# A nanobody against a Streptomyces STAS domain

The nanobody covered a largely helical surface on a STAS domain-containing protein from Streptomyces, where leucines and threonines lay beside a polar rim. All structures and binding effects described here were computed, not measured.

Target: MSLPASAGSTTDVGRLPFSGELDMDSVPGVSARAAELRANGATCLVLDVRHITFADSTAVNLLLQLRQDGPLTLRGPLPEQLFRLLELTGTLPMFEIDETGSTDAA

Starting nanobody: QVQLVESGGGLVQPGGRLRLSCAASGFTLSIVKMQWYRQSPGTERELVAAIFPEVGITDYGDSVKGRFTISRDNAKTTVYLEMNSLKPEDTATYYCSAIDIDGEYWGRGTQVTVSS

The two are predicted to dock like this:
Amino acid sequence: MSLPASAGSTTDVGRLPFSGELDMDSVPGVSARAAELRANGATCLVLDVRHITFADSTAVNLLLQLRQDGPLTLRGPLPEQLFRLLELTGTLPMFEIDETGSTDAA
Amino acid sequence: QVQLVESGGGLVQPGGRLRLSCAASGFTLSIVKMQWYRQSPGTERELVAAIFPEVGITDYGDSVKGRFTISRDNAKTTVYLEMNSLKPEDTATYYCSAIDIDGEYWGRGTQVTVSS
């Protein structure tokens, strides 16, 4: 049996489940949890966006800030309303999107 | 009623500077992105600069990088375009646009003319 540090590197992923409306009421909690995960050693965040029922400008701002802060993957597929908002704002290409769940096991 | 009002255009000599302003009013939804586009006769509108006002992330067209700066006021409802080292090819009508979750809105434009 070996104790190499590399065996633990796949646990560096911080996961952010979410459901419901991503707006001014919910964004602060998500932001705080993301910061906590990164402070505790997460080197990449995976935000599960599949169950977002509504997103507004605050949501877009959160996603942009999280991407600017460090590596971020959106576990898709994106709900239709969120997809259209990211298209409209030209931000869709700025995000790595995992449509197939390849990051679920990491 | 949504309104975008551009101002600050005018005639300036090459090498000069101008500051454009775009004041947004009447938005009931928060603005996600504000942009400056420009258009010369016979051409399509060209992106000049963009800002996401809440986060401060900016982007610039290649032809203006290093010469133009987009910024916003404290209330984040007015954006500015500082234009330095102006060239004749910067001559155009400059349009402000704003994007919220429902769509994209445009101002009427302000003329910038760079000539000796």
């Amino acid at each position: 049996m070996s104790l190499p540090a590399s065996a633990g590197s796949t646990t560096d992923v911080g996961r952010l489940p979410f459901s419901g409306e991503l707006d001014m009421d919910s964004v602060p909690g998500v932001s705080a949890r993301a910061a906590e995960l990164r402070a505790n050693g997460a080197t990449c965040l995976v935000l599960d966006v599949r169950h977002i029922t509504f997103a507004d400008s605050t949501a877009v701002n959160l996603l942009l800030q999280l991407r600017q802060d460090g590596p971020l993957t959106l576990r898709g597929p994106l709900p239709e309303q969120l997809f259209r908002l990211l298209e409209l704002t030209g931000t869709l290409p700025m995000f790595e999107i995992d449509e197939t769940g390849s990051t679920d096991a990491a | 009623q949504v309104q975008l009002v551009e101002s600050g255009g005018g005639l300036v000599q090459p090498g000069g500077r101008l500051r454009l302003s775009c004041a947004a009013s009447g938005f009931t939804l928060s603005i996600v992105k504000m942009q400056w586009y420009r258009q010369s006769p016979g051409t399509e509108r060209e992106l000049v600069a963009a800002i996401f006002p809440e986060v401060g992330i900016t982007d610039y067209g290649d032809s203006v990088k290093g010469r133009f700066t987009i910024s916003r006021d404290n209330a984040k409802t007015t954006v500015y375009l500082e234009m330095n080292s102006l060239k004749p090819e910067d001559t155009a009508t400059y349009y402000c646009s704003a994007i919220d979750i429902d769509g994209e809105y445009w101002g009427r434009g302000t003329q910038v003319t760079v000539s000796s």

Numbering runs sequentially along each chain, not by an antibody scheme. Edited residues are always the nanobody's, and the residues they contact are the target's. Each variant was built on and compared with the incumbent, the best design so far.

## 1. D100E, I101L, G103A

In CDR3, Ile101 rested on Phe54, Asp56 and Leu85, while Asp100 and Gly103 grazed Leu88. Predicted engagement of the target waned. No reliable pose emerged, and the three edits could not be separated.

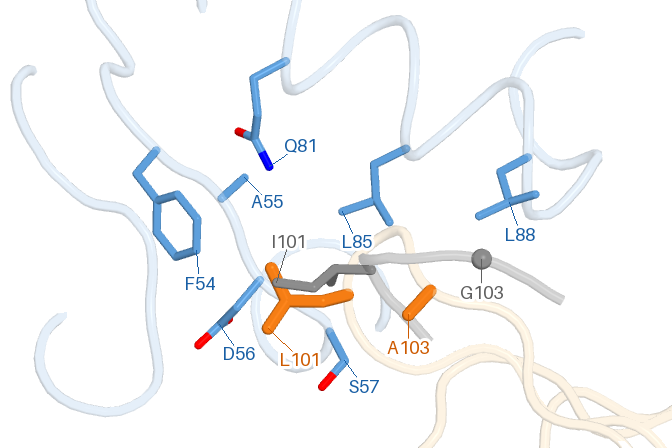
I101L and G103A near target Phe54, Asp56, Leu85 and Leu88, with old side chains gray, new ones orange and target residues blue. Throughout, dashed lines are the polar contacts of just the one model drawn; only those that persist from model to model count as bonds in the text.

## 2. D100N

Asp100 only brushed Leu88. D100N gave a better predicted binder and became the incumbent. Asn100 lightly touched Ser57 and Leu88, and the backbone of nanobody Ser30 gained a hydrogen bond to Ser57. Shedding a negative charge near the target's Asp56 may have helped.

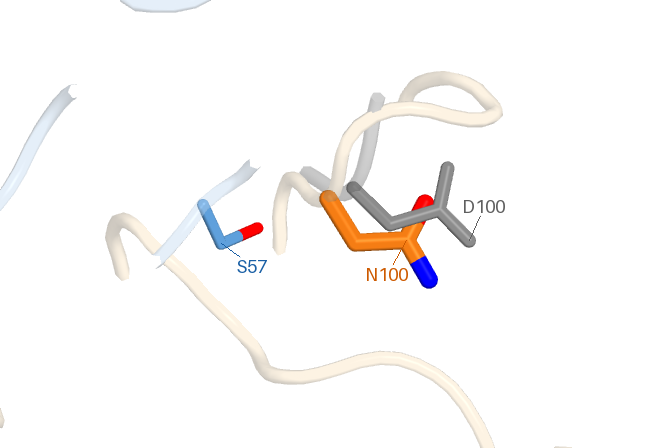
D100N beside target Ser57.

## 3. L29F, E54G, N100D

Leu29 in CDR1 had no lasting contact, Glu54 in CDR2 lay against Asn61, and Asn100 skimmed Ser57 and Leu88. These edits greatly weakened predicted binding, leaving no dependable pose. Undoing D100N probably contributed, though the other edits' shares were unknown.

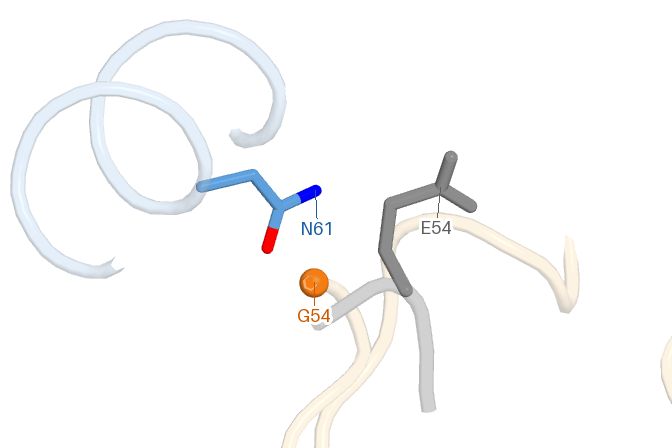
E54G overlaid on the incumbent's pose, beside target Asn61.

## 4. I101S

Ile101 sat against Asp56 and Leu85. Predicted engagement intensified greatly, and I101S was carried forward.

Ser101 lay against Asp56 and Ser57, hydrogen-bonding to the latter through both side-chain and backbone atoms. Nanobody Ser30 and the Ile31 backbone gained hydrogen bonds to Asn61, as did the Val55 backbone to Gln68. Nanobody Lys33 lost its bond to the Thr89 backbone, and Ile57 its packing on Leu64. A small, unbranched polar residue apparently suited this rim and let the neighboring loops resettle.

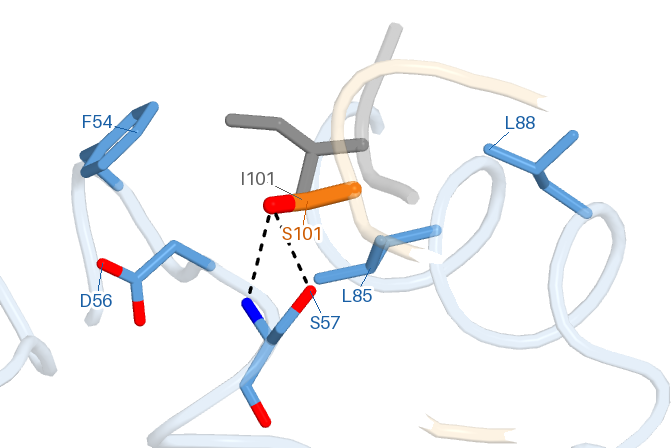
I101S among target Phe54, Asp56, Ser57, Leu85 and Leu88.

## 5. I31L, F52L, N100M

Ile31 bonded to Asn61 through its backbone, Phe52 in CDR2 covered Leu64, Thr91 and Met94, and Asn100 grazed Ser57 and Leu88. The result was a much worse predicted binder with no reliable pose. Losing the broad aromatic ring was one possible cause among the three.

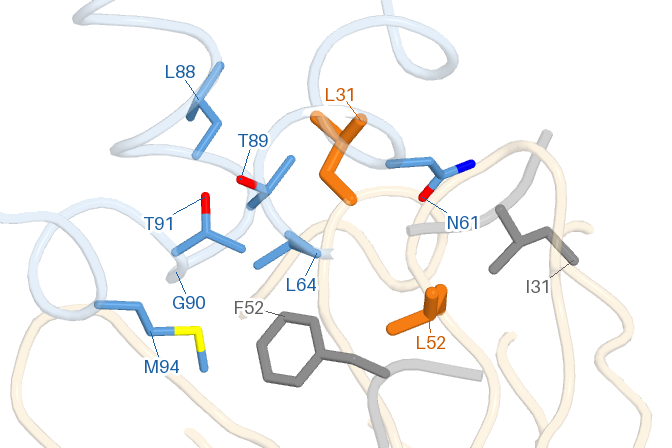
F52L and I31L near target Asn61, Leu64, Thr91 and Met94.

## 6. K33R

Lys33 in CDR1 made slight contact with Thr89. K33R left predicted binding essentially unchanged and was not kept. Arg33 brushed Thr89 and Gly90, and nanobody Ser101 picked up Leu85. Either long, positive side chain seemed acceptable at this edge.

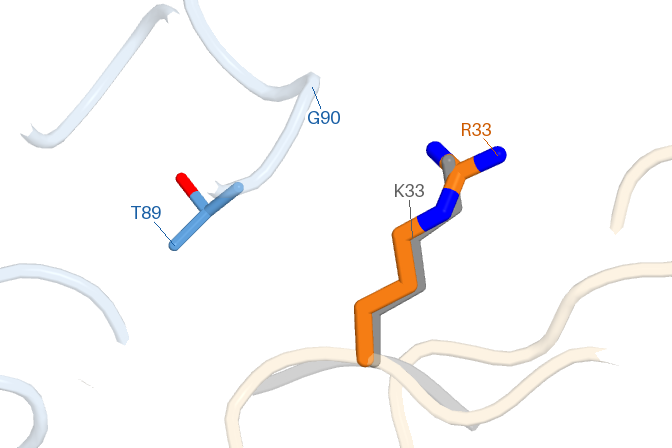
K33R beside target Thr89 and Gly90.

## 7. S30F

Ser30 in CDR1 hydrogen-bonded to Asn61 and, through its backbone, to Ser57. Predicted engagement waned sharply. Phe30 kept the backbone bond and leaned on Thr58, but lost the bond to Asn61. A bulky, nonpolar ring was probably a poor replacement for a hydroxyl here.

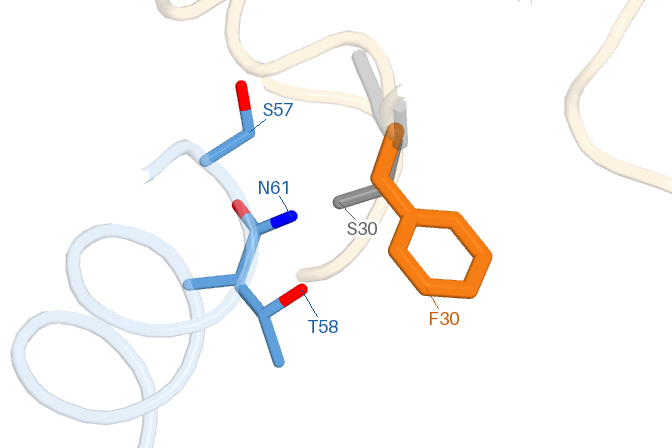
S30F near target Ser57, Thr58 and Asn61.

## 8. V32I

Val32 in CDR1 nestled against Ser57, Val60 and Thr89. V32I made a worse predicted binder. Ile32 met the same partners and nanobody Ser101 gained Leu85, so the contacts did not explain the decline. The extra carbon may have crowded an already filled space.

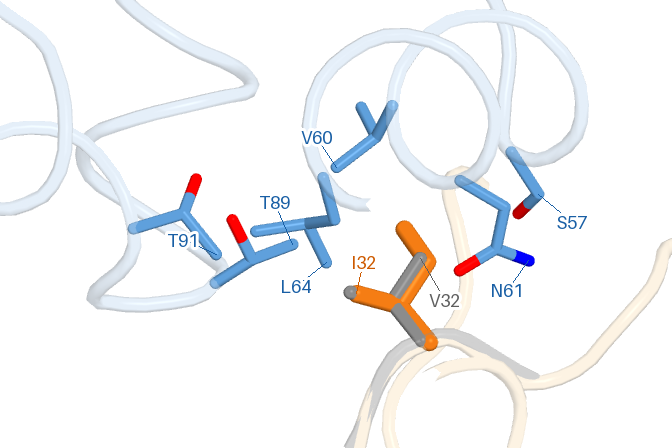
V32I among target Ser57, Val60 and Thr89.

## 9. K33R, F52Y, P53V

Lys33 grazed Thr89, Phe52 covered Leu64, Thr91 and Met94, and Pro53 had no persistent contact. Together the edits strengthened predicted binding, and all three entered the incumbent.

Tyr52 preserved the ring's packing and added hydrogen bonds to the backbone of Thr89 and Gly90. Arg33 brushed those two residues, while Val53 made no steady contact. The new hydroxyl was the likeliest explanation, but F52Y was never separated from P53V.

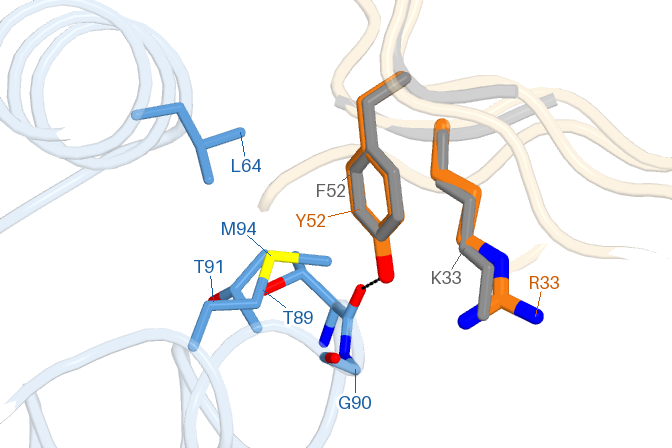
F52Y and K33R near target Leu64, Thr89, Gly90, Thr91 and Met94.

## 10. S101T

Ser101 lay against Asp56 and Ser57, with hydrogen bonds to Ser57. Predicted engagement fell steeply. Thr101 kept those bonds but packed on Asp56 and Leu85. The surviving bonds left the loss largely unexplained, although the added methyl may have disturbed a close fit.

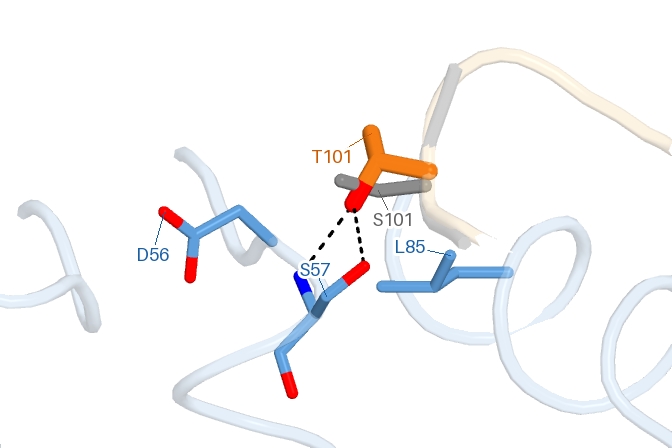
S101T beside target Asp56, Ser57 and Leu85.

## 11. R33E

Arg33 lightly touched Thr89 and Gly90. R33E yielded a far worse predicted binder, without a trustworthy pose. Charge may have mattered more than the sparse contacts suggested, since a carboxylate would pair poorly with nearby backbone carbonyls.

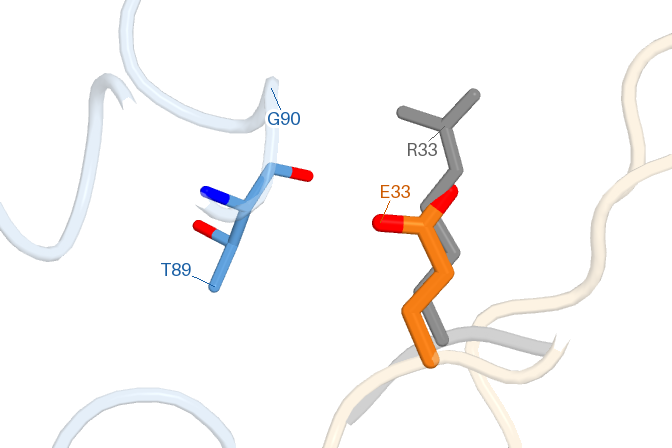
R33E beside target Thr89 and Gly90.

## 12. V32Q, V55Y, G103D

Val32 met Ser57, Val60 and Thr89, and Gly103 skimmed Leu88. In CDR2, Val55 rested on Leu64 and Gln65, its backbone bonded to Gln68. The edits severely weakened predicted binding, and no pose was convincing. Each added bulk, so crowding was plausible but could not be localized.

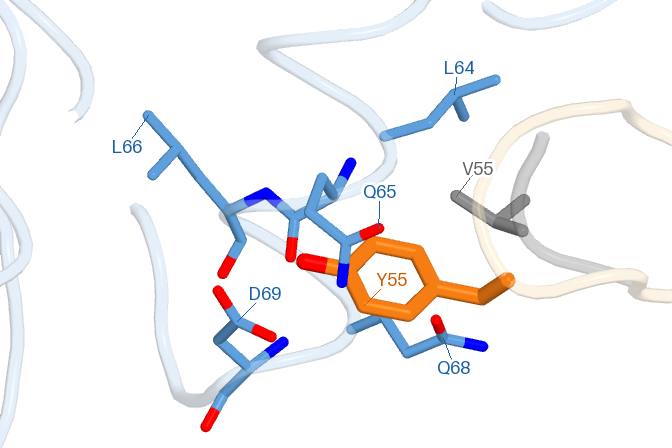
V55Y overlaid on the incumbent's pose, near target Leu64, Gln65 and Gln68.

## 13. Y52Q, I99L, S101Y

Tyr52 covered Leu64, Thr91 and Met94, Ile99 in CDR3 packed against Leu88 and Thr89, and Ser101 bonded to Ser57. Predicted engagement waned markedly, and the pose became uncertain. Three separate contact points had changed at once, so none could be singled out.

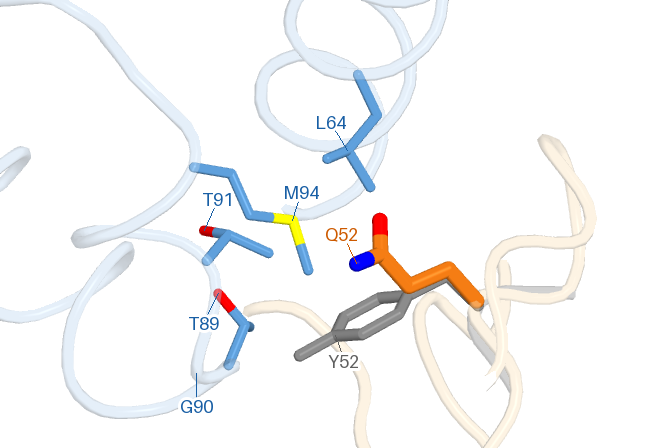
Y52Q overlaid on the incumbent's pose, near target Leu64, Thr91 and Met94.

## 14. R33K, Y52R, S101F

Arg33 brushed Thr89 and Gly90, Tyr52 bonded to their backbone, and Ser101 bonded to Ser57. This was a much worse predicted binder, with no dependable pose. Placing a charge on the patch around Leu64 and removing the serine hydroxyl were both plausible costs.

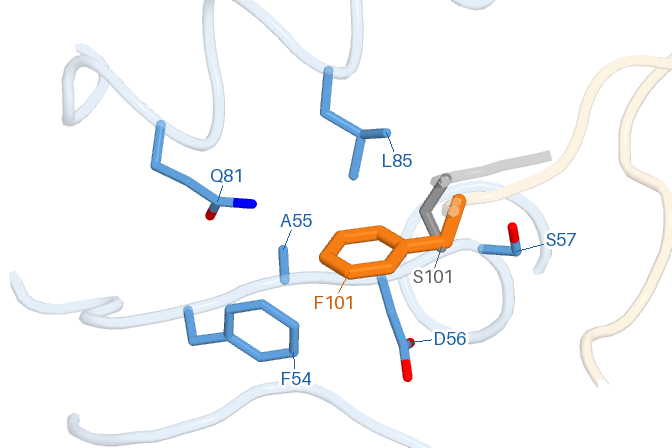
S101F overlaid on the incumbent's pose, near target Phe54, Asp56, Ser57 and Leu85.

## 15. R33I, V55L, I57V

Arg33 grazed Thr89 and Gly90, Val55 contacted Leu64, Gln65 and Gln68, and Ile57 in CDR2 skimmed Gln68 and Met94. The combination greatly weakened predicted binding and gave no reliable pose. Losing the positive charge may have hurt, though the two conservative edits could not be cleared.

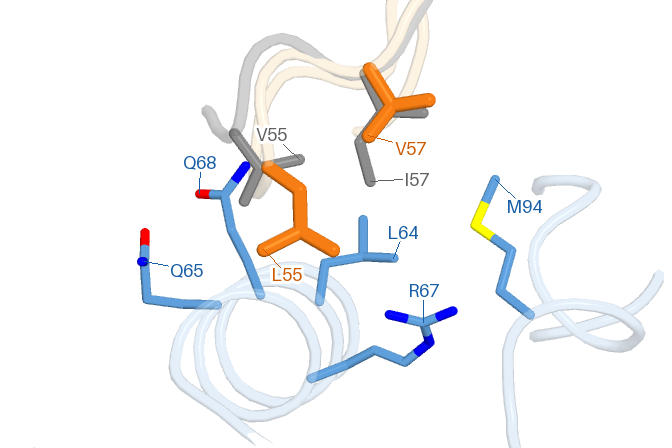
V55L and I57V overlaid on the incumbent's pose, near target Leu64, Gln65, Gln68 and Met94.

## 16. L29N, Y52S, G103V

Leu29 brushed Asp56 and Gly103 brushed Leu88, while Tyr52 spanned Leu64, Thr91 and Met94 and bonded to the Thr89 and Gly90 backbone. Predicted engagement dropped sharply.

Ser52 scarcely reached Leu64 and Met94, Asn29 grazed Ser57, and Val103 grazed Leu88. Nanobody Val55 and Ser101 lost their backbone bonds to Gln68 and Ser57, respectively, and Ser101 came off Asp56. Removing the ring probably loosened the wider interface, although that edit was not isolated.

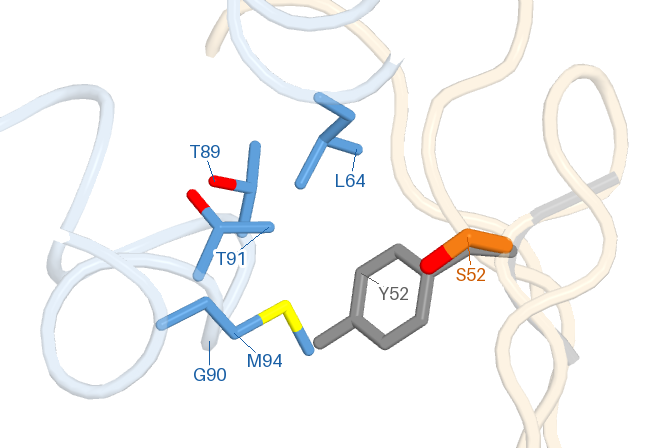
Y52S near target Leu64, Thr89, Gly90, Thr91 and Met94.

## 17. R33K

Arg33 made glancing contact with Thr89 and Gly90. R33K brought no appreciable change in predicted binding, so arginine stayed. Lys33 hydrogen-bonded to the Thr89 backbone without evident benefit, suggesting that the ninth variant's gain came from F52Y, P53V or both.

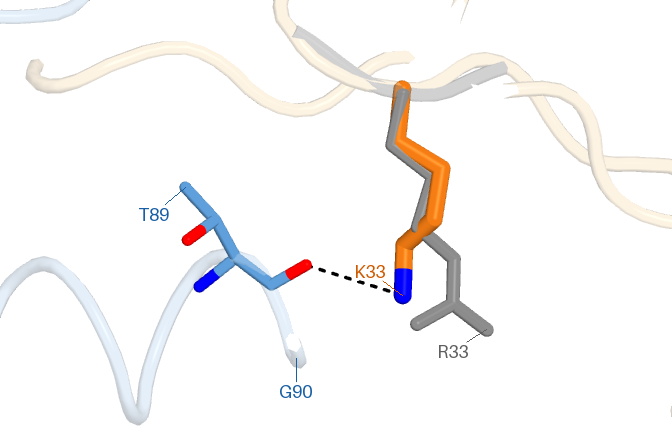
R33K beside target Thr89 and Gly90.

## 18. S101Y

Ser101 touched Asp56 and made several hydrogen bonds to Ser57. S101Y weakened predicted binding. Tyr101 spread across Phe54, Asp56, Ser57 and Leu85, but kept only its own backbone's bond to Ser57. On the nanobody, Leu29 gained packing on Asp56 and Asn100 a bond to Ser57, while Ser30 lost its backbone bond there. Broader packing apparently offset only part of the lost hydrogen bonding.

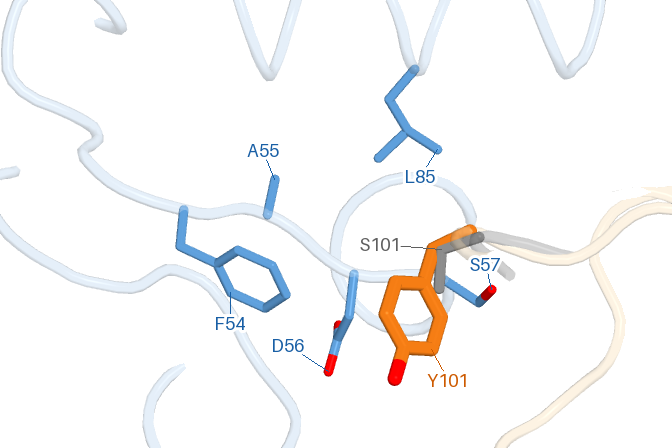
S101Y among target Phe54, Asp56, Ser57 and Leu85.

## The final design

The ninth variant was the best overall, carrying K33R, F52Y, P53V, D100N and I101S. It was predicted to bind far better than the starting nanobody, with a confidently modelled interface.

Final nanobody: QVQLVESGGGLVQPGGRLRLSCAASGFTLSIVRMQWYRQSPGTERELVAAIYVEVGITDYGDSVKGRFTISRDNAKTTVYLEMNSLKPEDTATYYCSAINSDGEYWGRGTQVTVSS

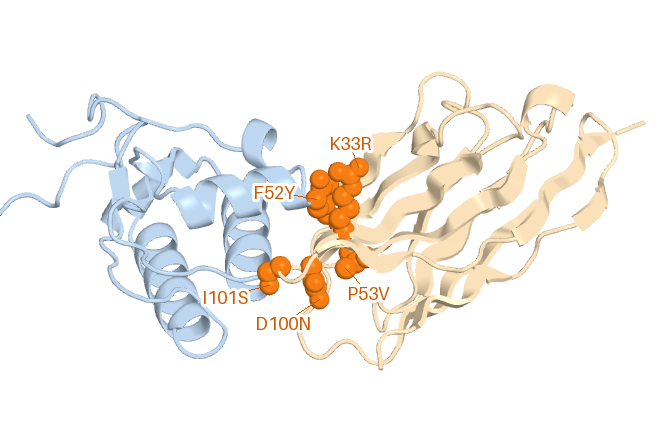
The final complex, with the target pale blue, the nanobody pale orange and side chains that differ from the start as orange spheres.

## What this target wants

At the target's Asp56 and Ser57, the predictions favored serine at nanobody position 101 and asparagine over aspartate at 100. Over the target's Leu64, Thr91 and Met94, they favored an aromatic ring at 52, probably tyrosine, whose hydroxyl reached the Thr89 and Gly90 backbone.

In CDR1, they favored a small polar residue at 30, valine at 32 against the target's Val60, and either lysine or arginine at 33. The nanobody's Ile31, Glu54, Val55 and Ile99 also carried the interface, but were never edited alone, so their preferences remained open.

The single edits to avoid, by these predictions, were phenylalanine at 30, isoleucine at 32, glutamate at 33, and threonine, tyrosine or a return to isoleucine at 101. Added bulk alone did not help, and even one extra carbon could be costly.